Reading a nanobody interface with a DnaB-like helicase domain

Target, a DNA helicase DnaB-like N-terminal domain-containing protein from Mycoplasmatota (possibly one domain of it): MAKVLPYHREAEQSVLGIIFLDPKEIVSVIDQLNQEDFFEQGHGLIFSAMKDLFQENLKIDYASVAARLEQTQNLERAGGKKYLFQLA

Starting binder, a nanobody: QVQLVESGGGLVQAGGSLRLSCAASRRTSSILLMAWFRQAPGKEREFVAKISWSGGSTTYGDSVKGRFTISRDNAEYLVYLQMDSLKPEDTAVYYCAANVIEREGTTKRLEDYWGQGTQVTVSS

The predicted pose of the binder on its target:
Amino acid sequence: MAKVLPYHREAEQSVLGIIFLDPKEIVSVIDQLNQEDFFEQGHGLIFSAMKDLFQENLKIDYASVAARLEQTQNLERAGGKKYLFQLA
Amino acid sequence: QVQLVESGGGLVQAGGSLRLSCAASRRTSSILLMAWFRQAPGKEREFVAKISWSGGSTTYGDSVKGRFTISRDNAEYLVYLQMDSLKPEDTAVYYCAANVIEREGTTKRLEDYWGQGTQVTVSS
């Protein structure tokens, strides 16, 4: 599907927001979702960073996700710090 | 697709209480969270409360904190909104919403679903 629907974007934002709000919730989705399941590439990159942090037993919050995305040179592709802050 | 049906709305005096219910259809979808929103005539839809499905974490809108309580029954696919100390300003159509993972074969998709709403009217 080449179209981006507003409903799908908001649903993806909701999942990422849940994990920022309550990082333990990543446990409930980590085996159900992968980076490729996100329609927006940026959202997939953010989820992948969260997944990496979780697997490394590191804290998941705005600062750690931003740092990981910067380390992997994906921060701008993920929407930048401003967008990431809006999701958090 | 997940279907959401709200119930429990009605007319109540200021200071009174109501309990809203939302039933979610049982499909292969995985529910991630459920939420309540409300919309008064001529106003934009306002966030009321949400609850994460697995962990039970709750968040409330500022205008309802301390008066409303969201809860869920995972086994029965139900979410509730207990509304206490109701004010005329709480008059609105209340909508149930769910964020879910939909599966179609090997494809997964994140979706939001909305119910049709239930009217709550608080008389002064």

The site on the target includes a helical stretch from His8 to Ile18, a second from Lys24 to Val29, the loop residues Asp22, Gln32, Leu33 and Phe38, and nearby Asp37. The binder meets it with its three variable loops, CDR1, CDR2 and CDR3. Residues are numbered sequentially along each chain, not by an antibody scheme.

Every structure and binding outcome here is computed, and none is measured. Each step makes changes to the binder's parent sequence, the best design so far, and is judged against it.

Step 1. In CDR2, binder Lys50 has no lasting contact with the target, while Ser52 hydrogen-bonds to target Glu25. Is p.Lys50Ile + p.Ser52Asn favourable or unfavourable for binding?

Result: Predicted to be unfavourable, so the parent stays. The variant has no reliable pose. Asparagine may fit poorly against Glu25, but either change could be responsible.

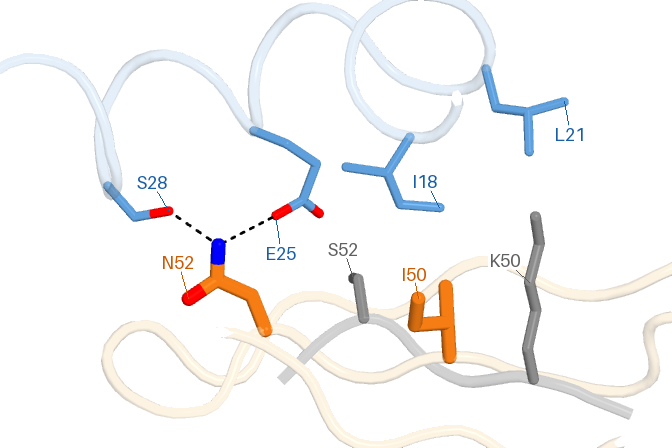
Binder changes p.Lys50Ile + p.Ser52Asn near target Ile18, Leu21, Glu25 and Ser28, with old side chains gray, new ones orange and target residues blue. These views use one predicted model apiece and draw its polar contacts as dashes; the text follows the consensus of the predictions, so the two can differ.

Step 2. The backbone of binder Gly55 in CDR2 hydrogen-bonds to target Glu25. Binder Asp112 in CDR3 rests on target Ala11, near the like charge of Glu10. Does p.Gly55Arg + p.Asp112Glu improve complementarity at the interface?

Result: No, predicted binding is about unchanged, and neither change is kept. Arg55 forms a salt bridge with target Asp22 and lies against Lys24 and Glu25. However, Glu112 still faces Glu10, and binder Asn99 loses its hydrogen bond to the target Ala11 backbone. Gains and losses may cancel.

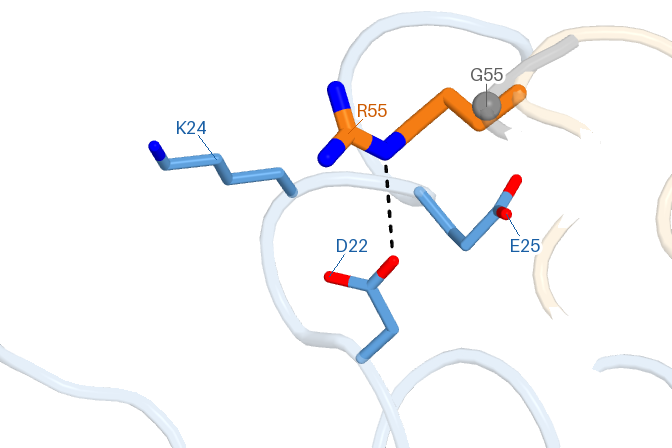
Binder change p.Gly55Arg beside target Asp22, Lys24 and Glu25.

Step 3. Binder Ser52 bonds to target Glu25, and binder Asp112 sits by target Glu10 and Ala11. Would you expect p.Ser52Lys + p.Asp112Val to loosen the binder's hold?

Result: Yes, the modelled hold loosens, and the parent stands. No dependable pose emerges. Both changes look sensible by charge, but lysine may be too long to replace a closely fitted serine.

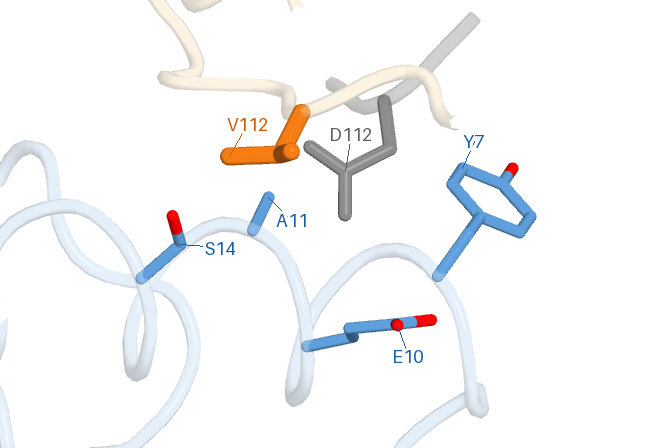
Binder change p.Asp112Val with target Tyr7, Glu10, Ala11 and Ser14.

Step 4. In CDR3, binder Arg109 leans on target His8, and binder Glu111 grazes target His8 and Ala11. Does p.Arg109Lys + p.Glu111Arg leave affinity intact?

Result: No, predicted affinity drops, and both changes are discarded. The binder cannot be placed with confidence, so contacts offer no explanation.

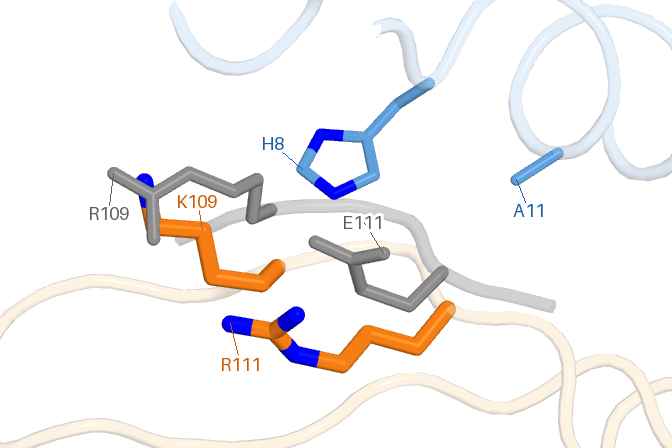
Binder changes p.Arg109Lys + p.Glu111Arg near target His8 and Ala11.

Step 5. Binder Ser30 in CDR1 brushes target Gln32, and binder Gly55 bonds through its backbone to target Glu25. Binder Leu110 in CDR3 nestles among target Ala11, Glu12, Val15, Leu33 and Phe38. Relative to the parent sequence, is p.Ser30Thr + p.Gly55Leu + p.Leu110Met a tighter or a looser binder?

Result: Looser, by prediction, so the parent remains. The pose is uncertain, and this step cannot assign the loss to any one change.

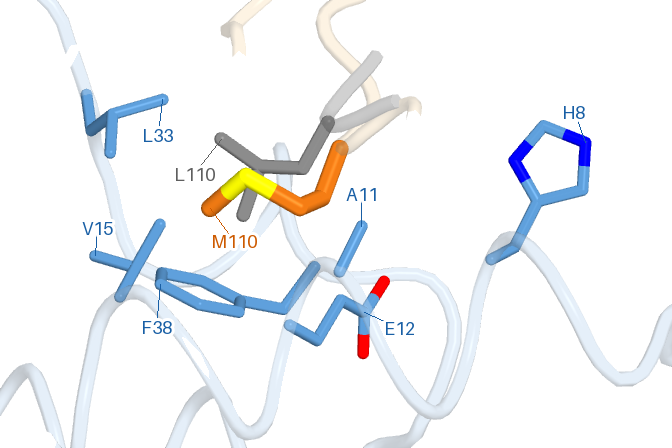
Binder change p.Leu110Met, overlaid on the parent's pose, among target Ala11, Glu12, Val15, Leu33 and Phe38.

Step 6. Binder Leu33 in CDR1 contacts target Ile18, and binder Ser52 bonds to target Glu25. Is p.Leu33Phe + p.Ser52Lys favourable or unfavourable?

Result: Unfavourable in the model, and not kept. No trustworthy pose is found. Both side chains grow, so crowding is plausible. Lys52 has now appeared in two weaker variants, though never alone.

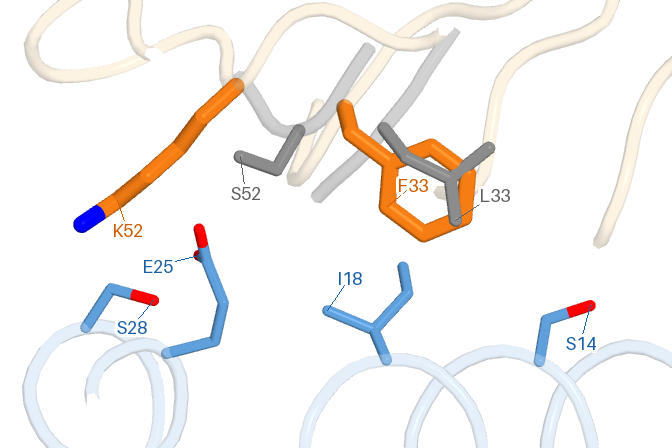
Binder changes p.Leu33Phe + p.Ser52Lys near target Ser14, Ile18, Glu25 and Ser28.

Step 7. Binder Ser54 in CDR2 only skims target Glu25 and Ser28. Binder Leu110 occupies the patch around target Val15 and Phe38, and binder Asp112 lies near target Glu10. Does p.Ser54Phe + p.Leu110Met + p.Asp112Ile improve complementarity?

Result: Yes, predicted binding improves, and this becomes the parent sequence. Phe54 settles against target Ser28, Met110 keeps the leucine's contacts, and Ile112 lies against target Glu10 and Ala11. Binder Asn99 gains a hydrogen bond to target Ser14, while binder Lys108 loses its salt bridge to target Asp37. More buried surface and less charge repulsion probably help, though the individual contributions are unknown.

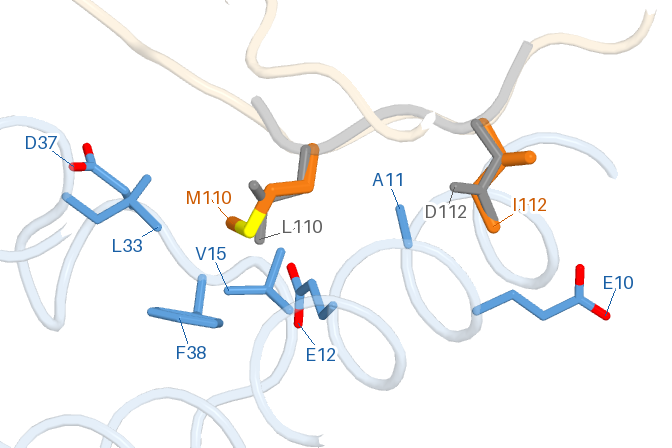
Binder changes p.Leu110Met + p.Asp112Ile with target Glu10, Ala11, Val15, Leu33 and Phe38.

Step 8. Binder Gly55 now makes only slight contact with target Glu25, and binder Asn99 in CDR3 hydrogen-bonds to target Ser14. Would you expect p.Gly55Leu + p.Asn99Leu to loosen the hold?

Result: No, the predicted hold tightens greatly, and both changes carry forward. Leu55 lies along target Lys24 and Glu25, and Leu99 covers target Ala11, Ser14 and Val15. Binder Ser57 loses its hydrogen bond and close contact with target Asp22. Nonpolar packing seems to outweigh the lost polar bonds. Leu55 and Met110 both appeared in step 5, so a weaker combination need not condemn each of its members.

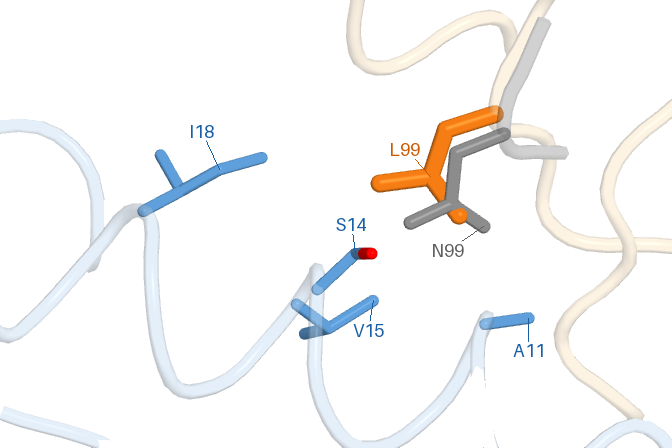
Binder change p.Asn99Leu against target Ala11, Ser14, Val15 and Ile18.

Step 9. In CDR2, binder Ser57 lightly touches target Asp22 and Glu25, and binder Thr59 grazes target Leu21. Binder Leu99 covers target Ala11, Ser14 and Val15. Does p.Ser57Phe + p.Thr59Asp + p.Leu99Phe leave affinity intact?

Result: No, computed affinity falls sharply, and the parent is retained. There is no credible pose. The rings may be too bulky, or the new acid unwelcome near an acidic surface.

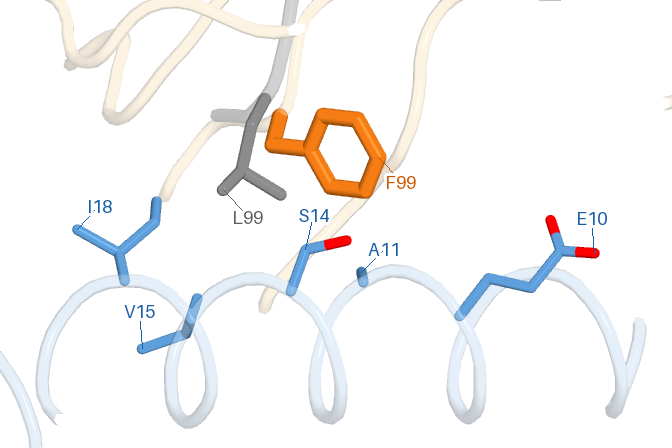
Binder change p.Leu99Phe near target Ala11, Ser14, Val15 and Ile18.

Step 10. Binder Ser57 sits at the edge of contact with target Asp22 and Glu25. Is the p.Ser57Arg variant tighter or looser than the parent sequence?

Result: Predicted to be much looser, so serine stays. Arg57 reaches target Asp22 and forms a salt bridge, so the contacts do not explain the loss. An attractive charge pair is no guarantee of a better design.

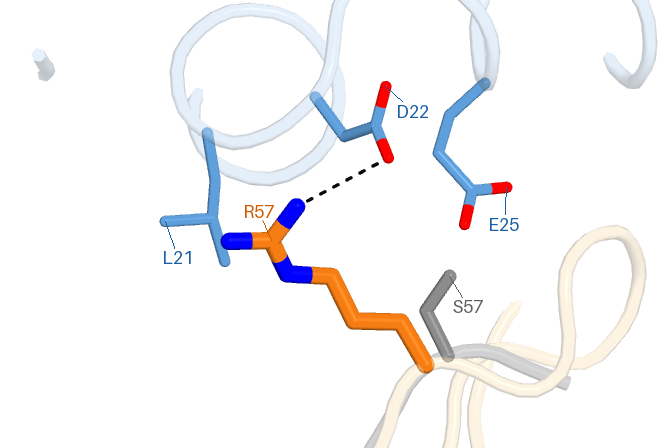
Binder change p.Ser57Arg beside target Leu21, Asp22 and Glu25.

Step 11. Binder Phe54 rests on target Val27 and Ser28, while binder Arg109 now has no consistent partner. Is p.Phe54Trp + p.Arg109Lys favourable or unfavourable?

Result: Strongly unfavourable by prediction, and set aside. The pose is unresolved. Tryptophan may be too large here, but Lys109 also featured in the weaker variant of step 4.

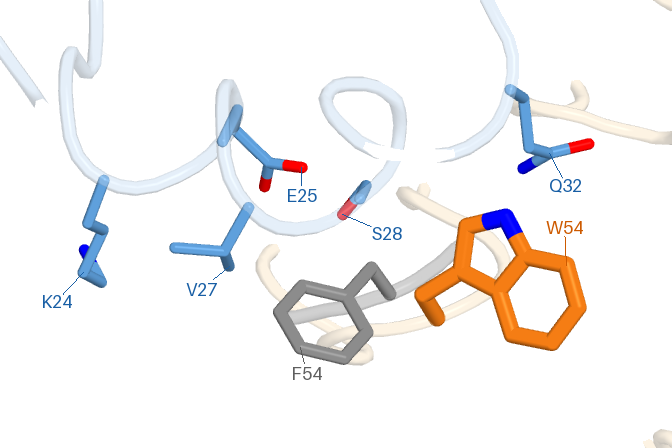
Binder change p.Phe54Trp near target Glu25, Val27, Ser28 and Gln32.

Step 12. Binder Leu33 meets target Ile18, and binder Phe54 meets target Val27 and Ser28. Binder Ile101 in CDR3 presses against target Gln32 and Leu33. Does p.Leu33Val + p.Phe54Leu + p.Ile101Gln improve complementarity?

Result: No, modelled binding worsens greatly, and the parent stays. No firm pose is obtained. Each change shrinks a nonpolar side chain or makes it polar, so together they may remove too much packing.

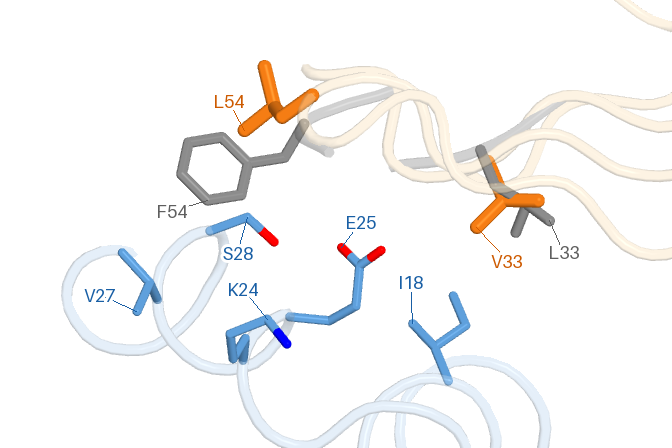
Binder changes p.Leu33Val + p.Phe54Leu, overlaid on the parent's pose, with target Ile18, Glu25, Val27 and Ser28.

Step 13. Binder Ser52 still hydrogen-bonds to target Glu25. Would you expect p.Ser52Asp to loosen the hold?

Result: Yes, it is predicted to loosen markedly, and the change is dropped. Asp52 hydrogen-bonds to target Ser28 but puts a negative charge against Glu25, and binder Phe54 loses contact with Ser28. Repulsion between the acids is the likely cause.

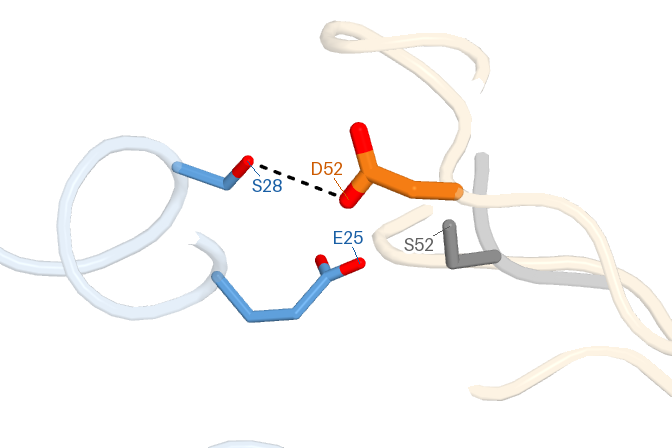
Binder change p.Ser52Asp with target Glu25 and Ser28.

Step 14. The parent retains the bond from binder Ser52 to target Glu25. Does p.Ser52Thr leave affinity intact?

Result: Predicted affinity actually increases, and Thr52 joins the parent sequence. Threonine keeps the hydrogen bond and also fits snugly against Glu25, probably helped by its extra methyl group. Taken with the asparagine, lysine and aspartate variants, this suggests that the position suits a small, neutral side chain with a hydroxyl.

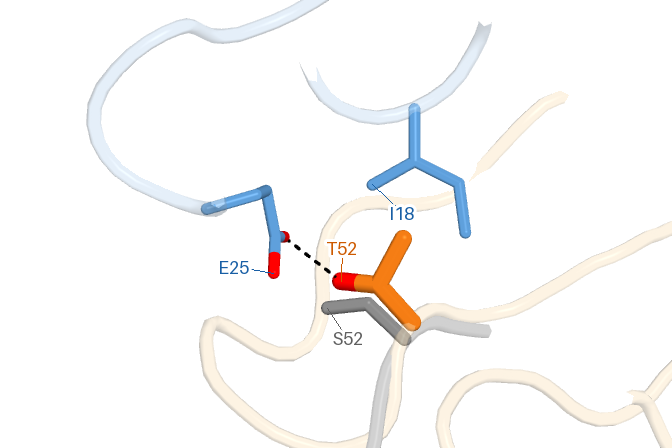
Binder change p.Ser52Thr with target Ile18 and Glu25.

Step 15. Binder Ile101 lies against target Gln32 and Leu33. Is the p.Ile101Tyr variant tighter or looser than the parent sequence?

Result: Far looser in the prediction, so isoleucine stays. Tyr101 touches the same residues, but a hydrogen bond that the parent makes from binder Ser30 to target Gln32 disappears. The ring may disturb the fit around Gln32.

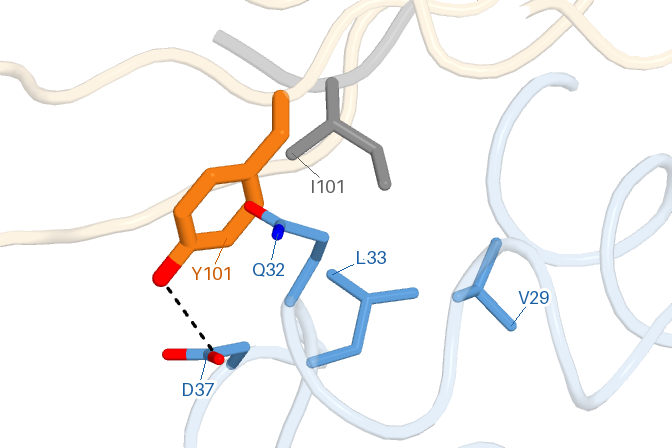
Binder change p.Ile101Tyr near target Val29, Gln32, Leu33 and Asp37.

Step 16. Binder Leu32 in CDR1 sits against target Val29. Is p.Leu32Thr favourable or unfavourable?

Result: Predicted to be very unfavourable, and not adopted. Thr32 scarcely reaches target Ile18 and Val29. Binder Ile101 picks up contact with Val29, but binder Ser30 again loses its bond to target Gln32. Threonine is probably too short and polar for this hydrophobic spot.

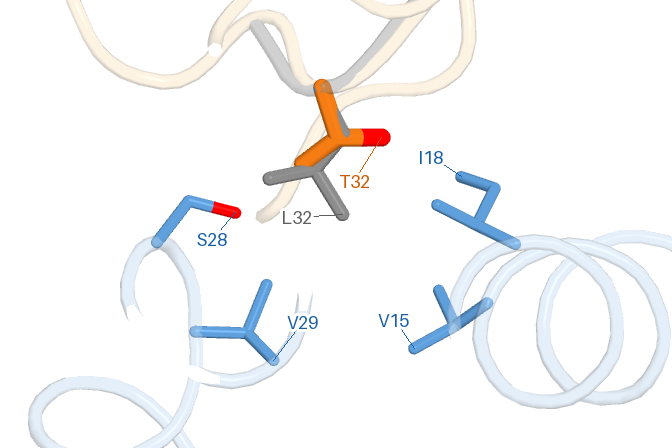
Binder change p.Leu32Thr among target Val15, Ile18, Ser28 and Val29.

Step 17. Binder Leu33 contacts target Ile18, and binder Glu111 brushes target His8 and Ala11. Does p.Leu33Glu + p.Glu111Ala improve complementarity?

Result: Yes, computed binding improves, and both changes are kept. Glu33 still lies against Ile18, Ala111 only grazes Ala11, and binder Ile101 gains contact with target Val29. Removing an acid near the target's acidic first helix may help, but the contacts do not clearly explain the gain, and neither change is tested alone.

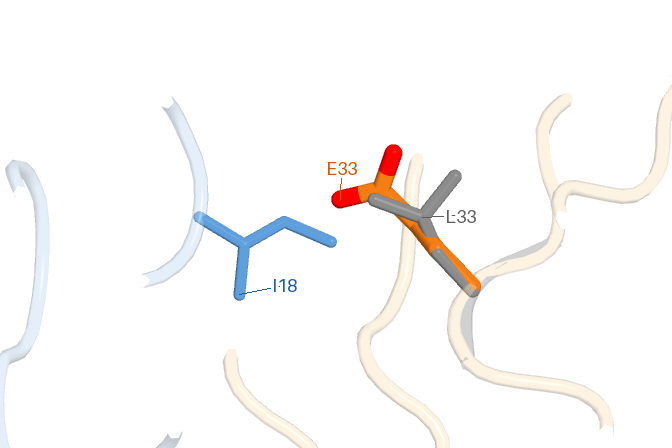
Binder change p.Leu33Glu beside target Ile18.

The best design overall is the variant from step 17: QVQLVESGGGLVQAGGSLRLSCAASRRTSSILEMAWFRQAPGKEREFVAKITWFLGSTTYGDSVKGRFTISRDNAEYLVYLQMDSLKPEDTAVYYCAALVIEREGTTKRMAIYWGQGTQVTVSS

It carries p.Leu33Glu + p.Ser52Thr + p.Ser54Phe + p.Gly55Leu + p.Asn99Leu + p.Leu110Met + p.Glu111Ala + p.Asp112Ile. It is predicted to bind far better than the starting nanobody, with a confidently modelled interface.

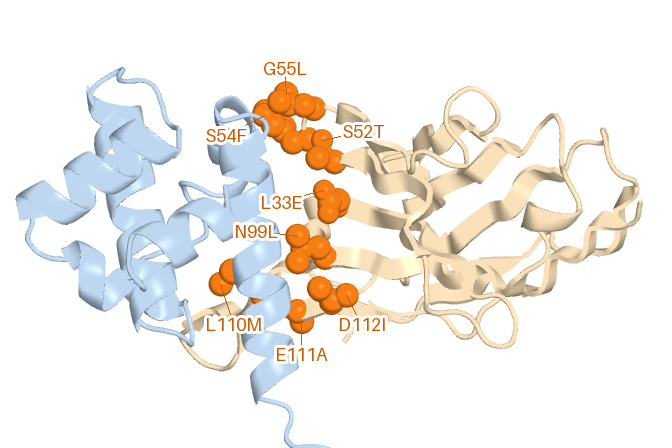
The whole final complex, with the target pale blue, the binder pale orange and side chains that differ from the start as orange spheres.

For this target, the predictions favour nonpolar packing supported by well-placed hydrogen bonds. In CDR3, they favour aliphatic side chains: binder Leu99 over target Ala11, Ser14 and Val15, Met110 in the patch bounded by target Val15, Leu33 and Phe38, Ile112 by target Glu10, and Ile101 against target Val29, Gln32 and Leu33. Binder Lys108 adds hydrogen bonds to target Gln32 and Asp37, and binder Arg109 rests on target His8.

In CDR1, the favoured arrangement has binder Leu32 reaching target Val15 and Val29, and binder Ser30 bonded to target Gln32. Binder position 33 tolerates leucine or glutamate against target Ile18. In CDR2, it has the small hydroxyl side chain of binder Thr52 bonded to target Glu25, with binder Phe54 and Leu55 covering the target helix from Lys24 to Ser28.

The clearest things to avoid, each predicted to weaken binding on its own, are aspartate at binder position 52, arginine at 57, tyrosine at 101 and threonine at 32. Although the site is rich in acids, no variant that introduces a new positive charge is predicted to beat its parent.